# Designing a nanobody against a bacterial mRNA interferase

The nanobody covers a patch of a bacterial mRNA interferase where a short strand and its flanking loops lie beside a helix. The strand offers hydrophobic side chains, the loops mix charged and nonpolar ones, and the helix carries acidic groups.

Target sequence: MMRRGDIHAVDLDPGRGSEANKRRPAIIVSNDAANATAARLGRGVLTVVPVTSNIDRVYPFQVLLPAAVTGLARDSKAQAEQVRSIAVERVGERLGVVPNAIMLEVADALRLHLGL

Starting nanobody: QVQLVESGGGSVQAGGSLRLSCAASGYTDKLKFVGWFRQAPGKEREGVAALYVSVRTAYYADSVKGRFTVSLDNAKNTVYLQMNSLKPEDTALYYCAAGESRDFYRLNEENFDYWGQGTQVTVSA

Predicted complex (target, then binder):
């Protein structure tokens, strides 16, 4: 089950340059109607925000994800500047969930970065 | 604007406890983090503890971890710092701080927009 706000392991390879790569946690940010269609068909795309445990700096277009409230193994951050479309086949197991209060922050970070 | 007013400072012997309070007033609904900094004589101000307001997750400097607890009372708009097992090295002017920026995890004062005037804590050997 792939819902907006869920954190899944996602295969982001290959990446180029400064793009997020490797298999890592990512937050599903596409709407649930779209998510349900992709899941039912076993094909199509989702939109995700990659997650990293490198939290030396958290910029305004990024969001702190505390392990204690997300189920992640370590404190992490969402990188809204790395938002991308991925094939539904790249989505692995569910690793956790972003609390609604933090999903509002993720929405704000996306809005900020995308100029919306 | 947000105003922050600290209270609860004072003198205590090593091993003792103090509880600092920080009353917040004004337009507080945009605050992302609240926390405490301290400055000992002749030293730079350093982060002590911070709280991610929306989920109440706390972060601490290594030097105080296990001894200090930061918390928030929403009903009173008041941030607390419970300081236990105090040491002479904890002697400092303690500042309450609050910020609207998500960039706080490193206990970096640059990410805090509002500051109180400070309350003195003195720990005797």
């Amino acid at each position: 089950m792939m819902r907006r706000g869920d954190i899944h392991a996602v295969d982001l390879d290959p990446g180029r340059g400064s793009e997020a790569n490797k298999r890592r946690p990512a937050i599903i940010v596409s709407n649930d109607a779209a998510n349900a269609t992709a899941a039912r068909l076993g094909r199509g795309v989702l939109t995700v925000v990659p997650v990293t445990s490198n939290i030396d700096r958290v910029y305004p277009f990024q969001v702190l994800l505390p392990a204690a409230v997300t189920g992640l193994a370590r404190d992490s951050k969402a990188q809204a500047e790395q938002v991308r479309s991925i094939a539904v086949e790249r989505v692995g197991e569910r690793l956790g969930v972003v609390p609604n209060a933090i999903m509002l922050e993720v929405a704000d970070a996306l809005r900020l970065h995308l100029g919306l | 604007q947000v105003q922050l007013v600290e209270s609860g400072g004072g003198s205590v012997q090593a091993g003792g406890s103090l509880r600092l309070s920080c009353a917040a007033s004004g337009y507080t609904d945009k605050l992302k983090f609240v926390g405490w900094f301290r400055q000992a004589p002749g030293k730079e101000r350093e982060g002590v503890a911070a709280l991610y307001v929306s989920v109440r997750t706390a972060y601490y400097a290594d030097s105080v971890k296990g001894r200090f607890t930061v918390s928030l009372d929403n009903a009173k708009n008041t941030v607390y710092l419970q300081m236990n097992s105090l040491k002479p090295e904890d002697t400092a002017l303690y500042y309450c701080a609050a910020g609207e920026s998500r960039d706080f995890y490193r206990l970096n004062e640059e990410n805090f927009d509002y500051w109180g005037q400070g309350t003195q804590v003195t720990v005797s050997a």

All structures and binding outcomes described here come from computer prediction, not from measurement. Residues are numbered sequentially along each chain, not by an antibody scheme. Each design is made from, and compared with, the best design so far, called the parent.

## 1. K32Y

In the binder's CDR1, K32 rests against E105 on the target helix and forms a salt bridge with it. What happens with K32Y?

The substitution is predicted to impair binding, and no reliable pose emerges. Tyrosine has no positive charge to pair with the glutamate, which probably explains the loss. The starting nanobody remains the parent.

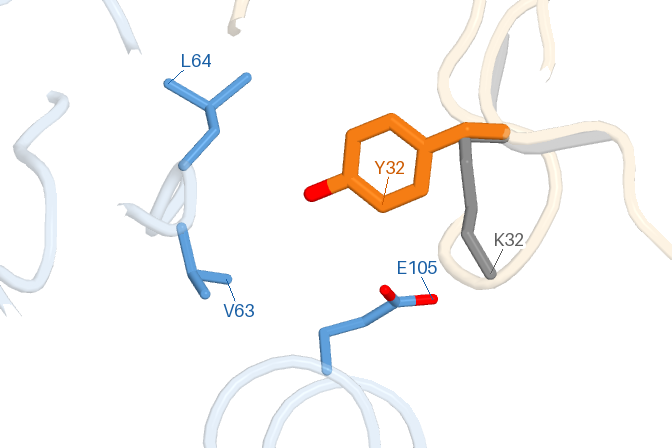
K32Y laid onto the parent's pose, with the old side chain in gray, the new one in orange and target V63, L64 and E105 in blue. In every panel, a dashed line is a polar contact in that particular model; only those that persist from model to model count as bonds in the text.

## 2. S54N + R102Y

Binder S54, in CDR2, only grazes target A101 and I102. Binder R102, in CDR3, hydrogen-bonds to the backbone of target P60 and Q62, lies against V63, E105 and A109, and forms a salt bridge with E105. How does S54N + R102Y fare?

The modelled interaction gets weaker, and the nanobody's placement becomes uncertain. Losing the arginine's reach and charge is the likelier cause, though the two substitutions are not tested separately.

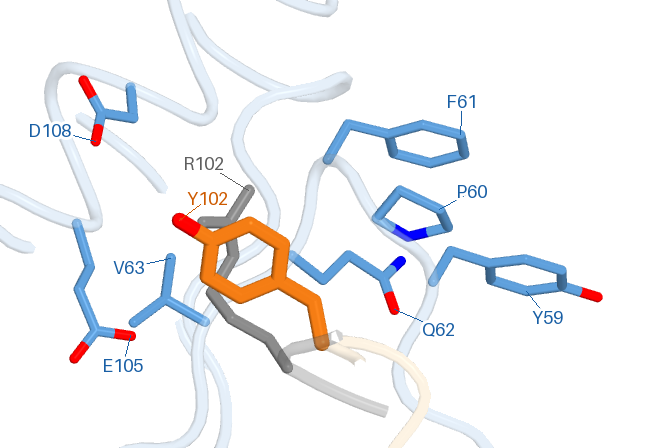
R102Y shown with target residues including P60, Q62, V63, E105 and D108.

## 3. Y59E

The binder's Y59, in CDR2, leans on L64 of the target strand. What does Y59E do?

It is predicted to impair binding, and its contacts cannot be assigned with confidence. A charged carboxylate is presumably a poor replacement for an aromatic ring beside a leucine.

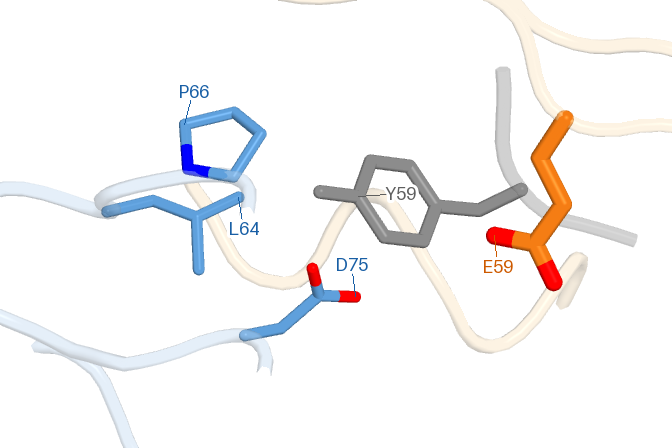
Binder Y59E with target L64, P66 and D75.

## 4. Y52N

Another CDR2 tyrosine, Y52, covers target L64 and P66. What follows from Y52N?

Predicted binding weakens, with no dependable pose to inspect. Asparagine is shorter and more polar than tyrosine, so it probably cannot cover the same nonpolar surface.

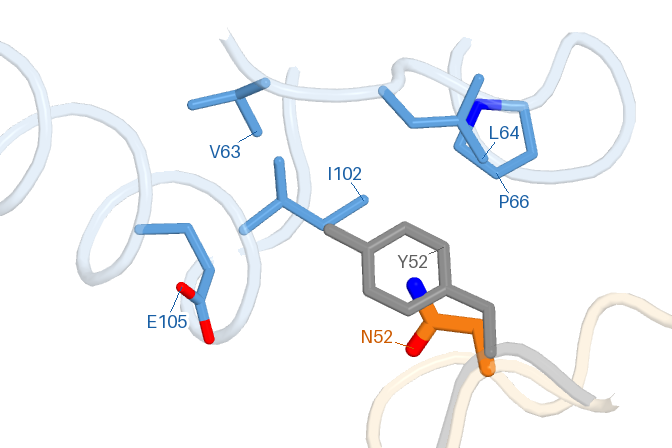
Y52N laid onto the parent's pose, near target L64, P66 and I102.

## 5. R106E

Binder R106, in CDR3, makes only glancing contact with target D56. What is the effect of reversing its charge with R106E?

The result is a weaker modelled interaction and an uncertain pose. The original contact seems too light to explain this, but charges act at a distance, and the target's aspartate may repel a nearby glutamate.

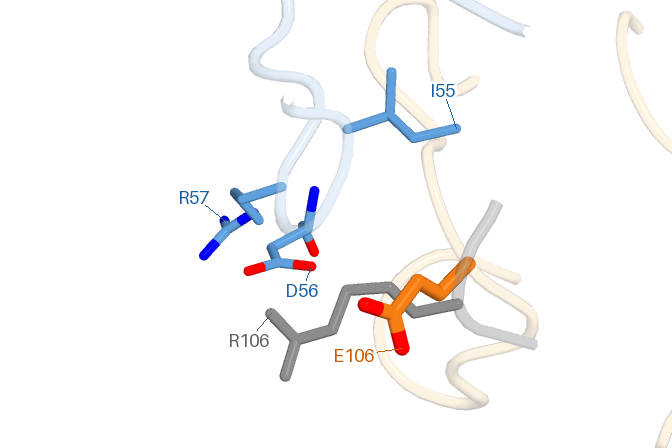
R106E laid onto the parent's pose, beside target I55, D56 and R57.

## 6. Y105M + R106G

In CDR3, binder Y105 sits against target I55, while binder R106 brushes target D56. How does Y105M + R106G compare with the parent?

The pair is predicted to impair binding and gives no trustworthy pose. It removes a ring and a positive charge, and glycine may loosen the loop. Any of these could contribute.

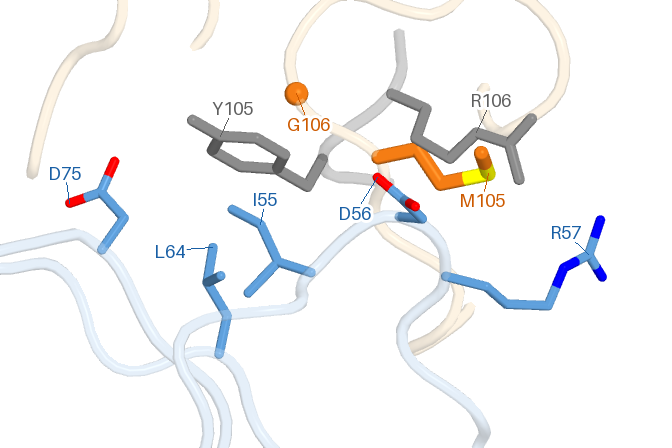
Y105M + R106G with target residues including I55, D56 and R57.

## 7. Y52N + Y59H

Binder Y52 and Y59 both touch target L64, and Y52 also reaches target P66. What comes of Y52N + Y59H?

The modelled interaction gets weaker, and the pose is unresolved. Y52N is already unfavorable alone, so this says little about histidine except that it does not rescue the design. The parent is still the starting nanobody.

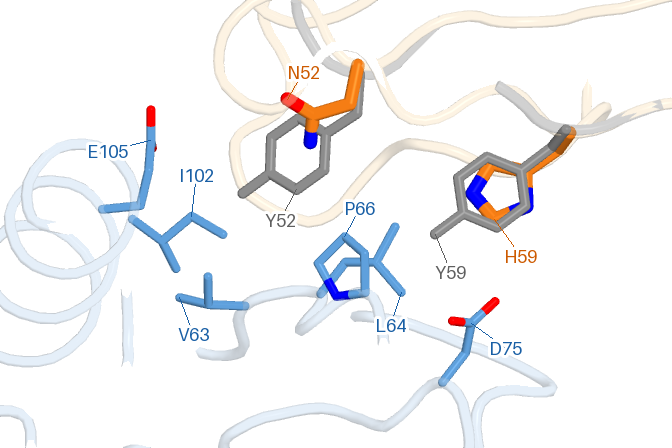
Y52N + Y59H laid onto the parent's pose, around target L64, P66 and D75.

## 8. D103A

Binder D103, in CDR3, lies against target R57 and V58 and forms a salt bridge with R57. What does D103A change?

It is predicted to improve binding greatly, and this design becomes the parent. A103 now nestles against target P60. Next to it, binder R102 gains contact with target D108, while giving up target V63 and its hydrogen bond to the Q62 backbone. A small nonpolar side chain may let CDR3 settle more comfortably against the target loop, a fit apparently worth more than the salt bridge.

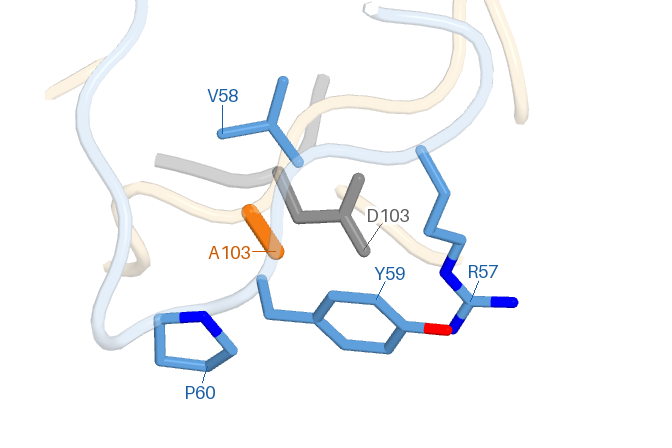
D103A beside target R57, V58, Y59 and P60.

## 9. Y52V + A103V

In the new parent, binder Y52 covers target L64 and P66 and hydrogen-bonds to the L64 backbone, while binder A103 meets target P60. What happens with Y52V + A103V?

The modelled interaction gets much weaker, and no convincing pose is found. Valine cannot supply the tyrosine's hydrogen bond or reach, and its branched side chain may crowd position 103. The share of each is unknown.

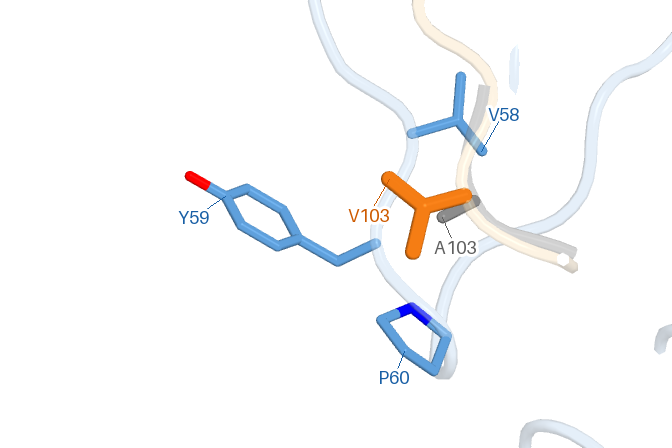
A103V beside target V58, Y59 and P60.

## 10. T57F + E110G

Binder T57, in CDR2, touches target P66, and binder E110, in CDR3, forms a salt bridge with target R57. How does T57F + E110G fare?

These substitutions are predicted to impair binding. F57 keeps target P66 and adds A68, but G110 makes no lasting contact. The lost salt bridge may outweigh the added packing, or the bulky ring may itself fit poorly.

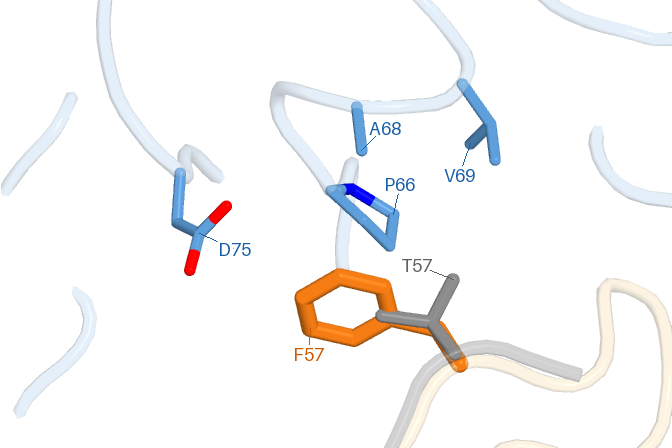
T57F with target P66, A68, V69 and D75.

## 11. R102H + Y105K

Binder R102 now hydrogen-bonds to the target's P60 backbone, contacts P60, E105, D108 and A109, and forms salt bridges with E105 and D108. Binder Y105 lies along target D56 and R57. What results from R102H + Y105K?

Predicted binding falls sharply. H102 touches only target V58, and K105 only target D56. Binder A103 leaves target P60, and binder F104 loses its backbone hydrogen bond to target V58. Binder Y52 and S54 pick up hydrogen bonds to target E105, evidently without compensating. Histidine is probably too short and too weakly charged to link the target's loop and helix, though the lysine may contribute to the loss.

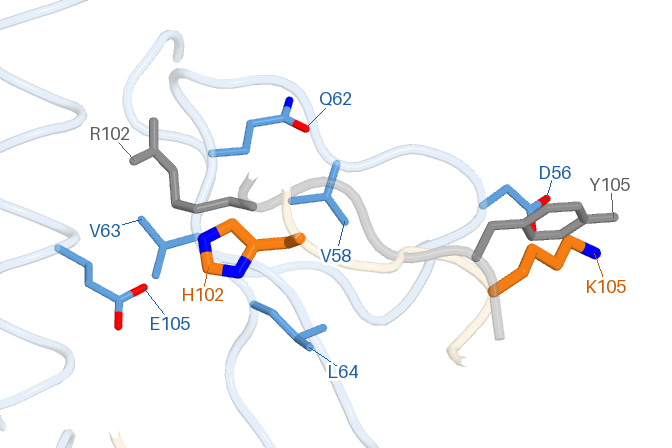
R102H + Y105K, with the parent laid onto the new pose, near target D56, V58 and E105.

## 12. K32P

Binder K32 still holds its salt bridge with target E105. What does K32P do?

The modelled interaction becomes far weaker, leaving the pose in doubt. Like tyrosine at this position, proline removes the charge that pairs with the helix, which suggests a shared cause. It may also distort the CDR1 backbone.

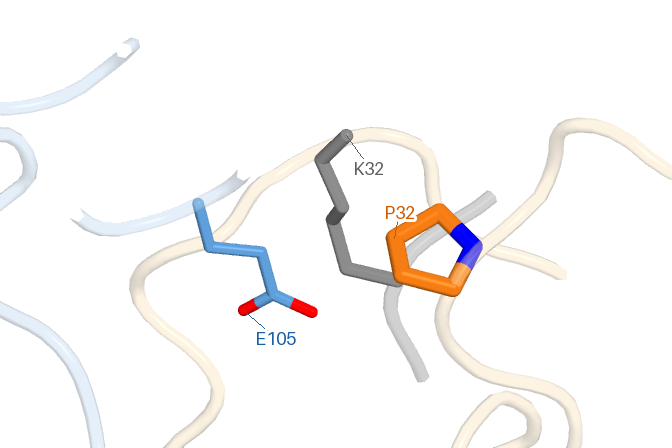
K32P with target E105.

## 13. K32G + Y105P

Binder K32 pairs with target E105, and binder Y105 rests on target D56 and R57. What is the effect of K32G + Y105P?

The combination is predicted to impair binding severely, and the nanobody cannot be placed reliably. This agrees with the other replacements of K32, although a proline in CDR3 could carry a cost of its own.

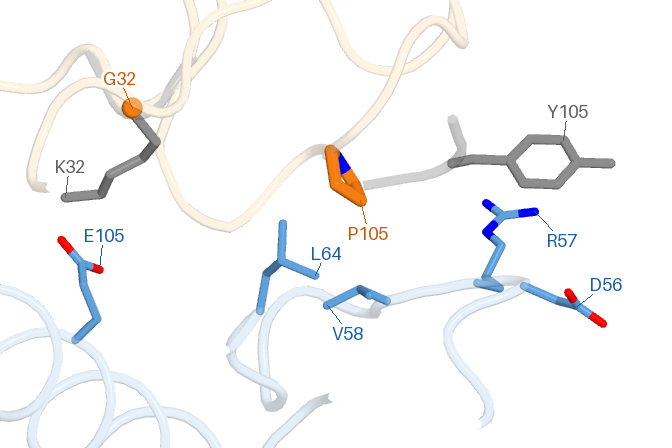
K32G + Y105P laid onto the parent's pose, with target D56, R57 and E105.

## 14. A58P + Y105T

Binder A58, in CDR2, has no persistent contact with the target, whereas binder Y105 lies against target D56 and R57. What comes of A58P + Y105T?

The modelled interaction gets stronger, and both substitutions join D103A in the parent. P58 still makes no regular contact, and T105 only skims target D56 and R57, so the contacts do not explain the gain. Proline might stiffen the CDR2 region, but neither substitution is tested alone.

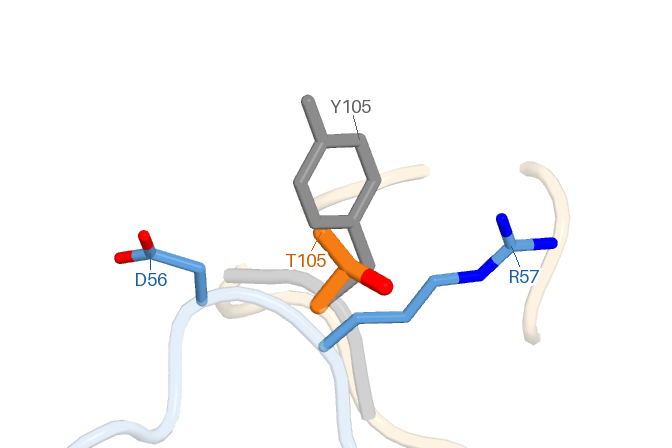
Y105T beside target D56 and R57.

## 15. E100V + F104W

In CDR3, binder E100 does not consistently touch the target. Binder F104 lies against target V58 and L64, and its backbone hydrogen-bonds to that of V58. How does E100V + F104W compare with the parent?

This pair is predicted to improve binding and is carried forward. W104 keeps the same partners and hydrogen bond, while V100 makes no stable contact. The larger ring may cover the hydrophobic patch more fully, or removing a negative charge may help near an acidic surface. The contacts alone do not settle it.

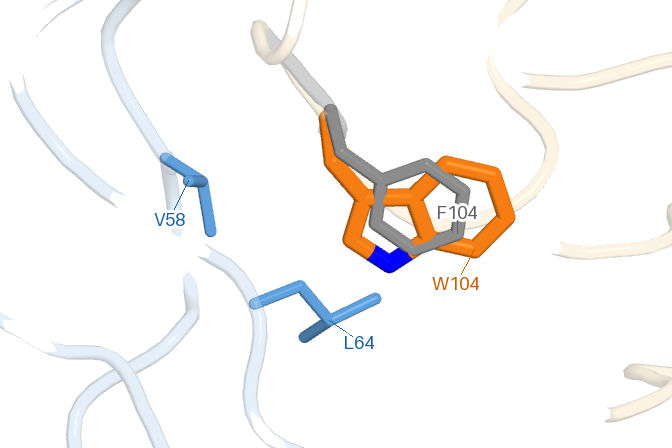
F104W with target V58 and L64.

## 16. T57V

Binder T57 sits against target P66. What happens when T57V swaps its hydroxyl for a methyl group?

The modelled interaction strengthens, making this design the parent. V57 keeps target P66 and also reaches V69. A nonpolar side chain of nearly the same shape seems to suit this hydrophobic stretch of loop.

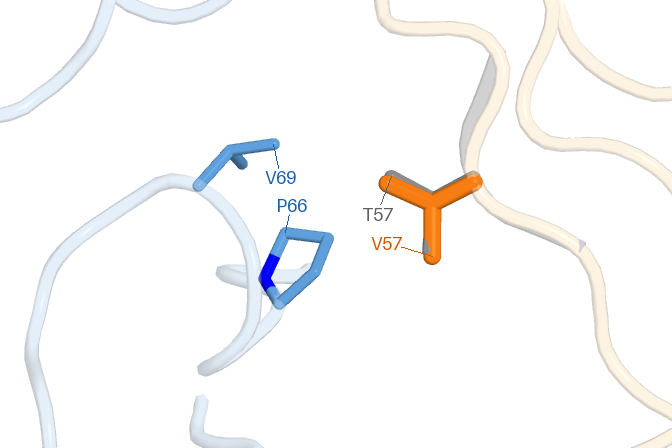
T57V with target P66 and V69.

## 17. A103W

Binder A103 is tucked against target P60. What follows from A103W?

A large loss of binding is predicted. W103 only grazes target V58, Y59 and P60. Binder R102 loses its packing and salt bridge with target E105, which binder Y52 now touches and hydrogen-bonds to, and binder F33 comes away from target L64. Tryptophan probably does not fit here and shifts the rest of the interface.

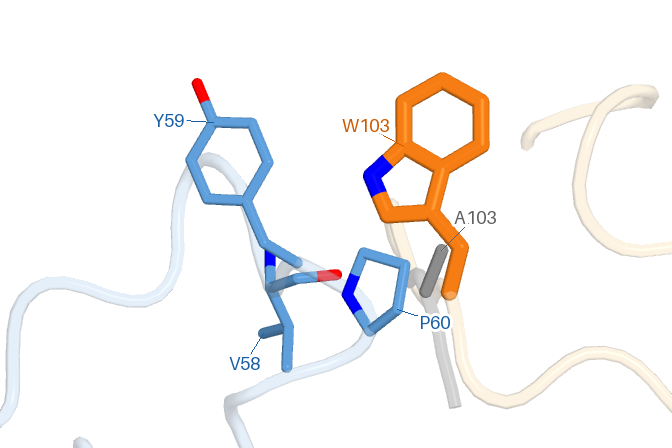
A103W beside target V58, Y59 and P60.

## 18. Y59F

The binder's Y59 still leans on target L64. What does Y59F, which removes only the hydroxyl, do?

It is predicted to impair binding, so the parent keeps its tyrosine. F59 still touches target L64, and the contacts give no explanation. Since glutamate also fares poorly here, both the ring and its polar tip may matter.

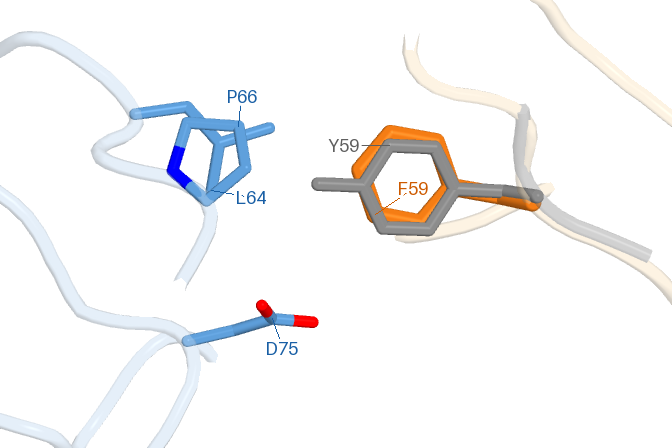
Binder Y59F with target L64, P66 and D75.

## The best design

Design 16 is the best overall, carrying T57V + A58P + E100V + D103A + F104W + Y105T. It is predicted to bind far better than the starting nanobody, and its interface is modelled with confidence.

Final sequence: QVQLVESGGGSVQAGGSLRLSCAASGYTDKLKFVGWFRQAPGKEREGVAALYVSVRVPYYADSVKGRFTVSLDNAKNTVYLQMNSLKPEDTALYYCAAGVSRAWTRLNEENFDYWGQGTQVTVSA

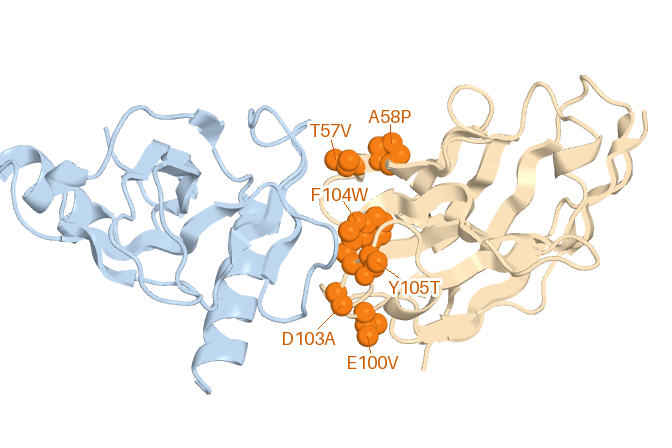
The whole final complex, with the target in pale blue, the binder in pale orange and the side chains that differ from the start as orange spheres.

## What does this target want from a binder?

At the target's acidic helix, the predictions favor long, positively charged side chains. Binder K32 and R102 both form salt bridges with target E105, and R102 also reaches target D108, A109 and the P60 backbone. Every design that replaces either residue has weaker predicted binding, although R102 is never changed alone.

Around target L64, they favor aromatic rings: binder F33, Y52, Y59 and W104. Hydrogen bonds accompany this packing, from Y52 to the target's L64 backbone and from the W104 backbone to that of target V58. Nearby, compact nonpolar side chains suit the surface, with binder V57 on target P66 and V69, and binder V55 on target V69, P99 and I102.

Opposite target P60, they favor a small side chain, and alanine at binder position 103 gives the one large predicted gain. Binder P58 and T105 arrive together, as do V100 and W104, so their individual value is unknown.

The predictions argue against aspartate or a bulky ring at binder position 103, glutamate at 106, and the tested replacements of the tyrosines at 52 and 59. They also suggest judging each salt bridge by its setting: those to target E105 appear worth keeping, while the one made by binder D103 is better traded for a small nonpolar contact.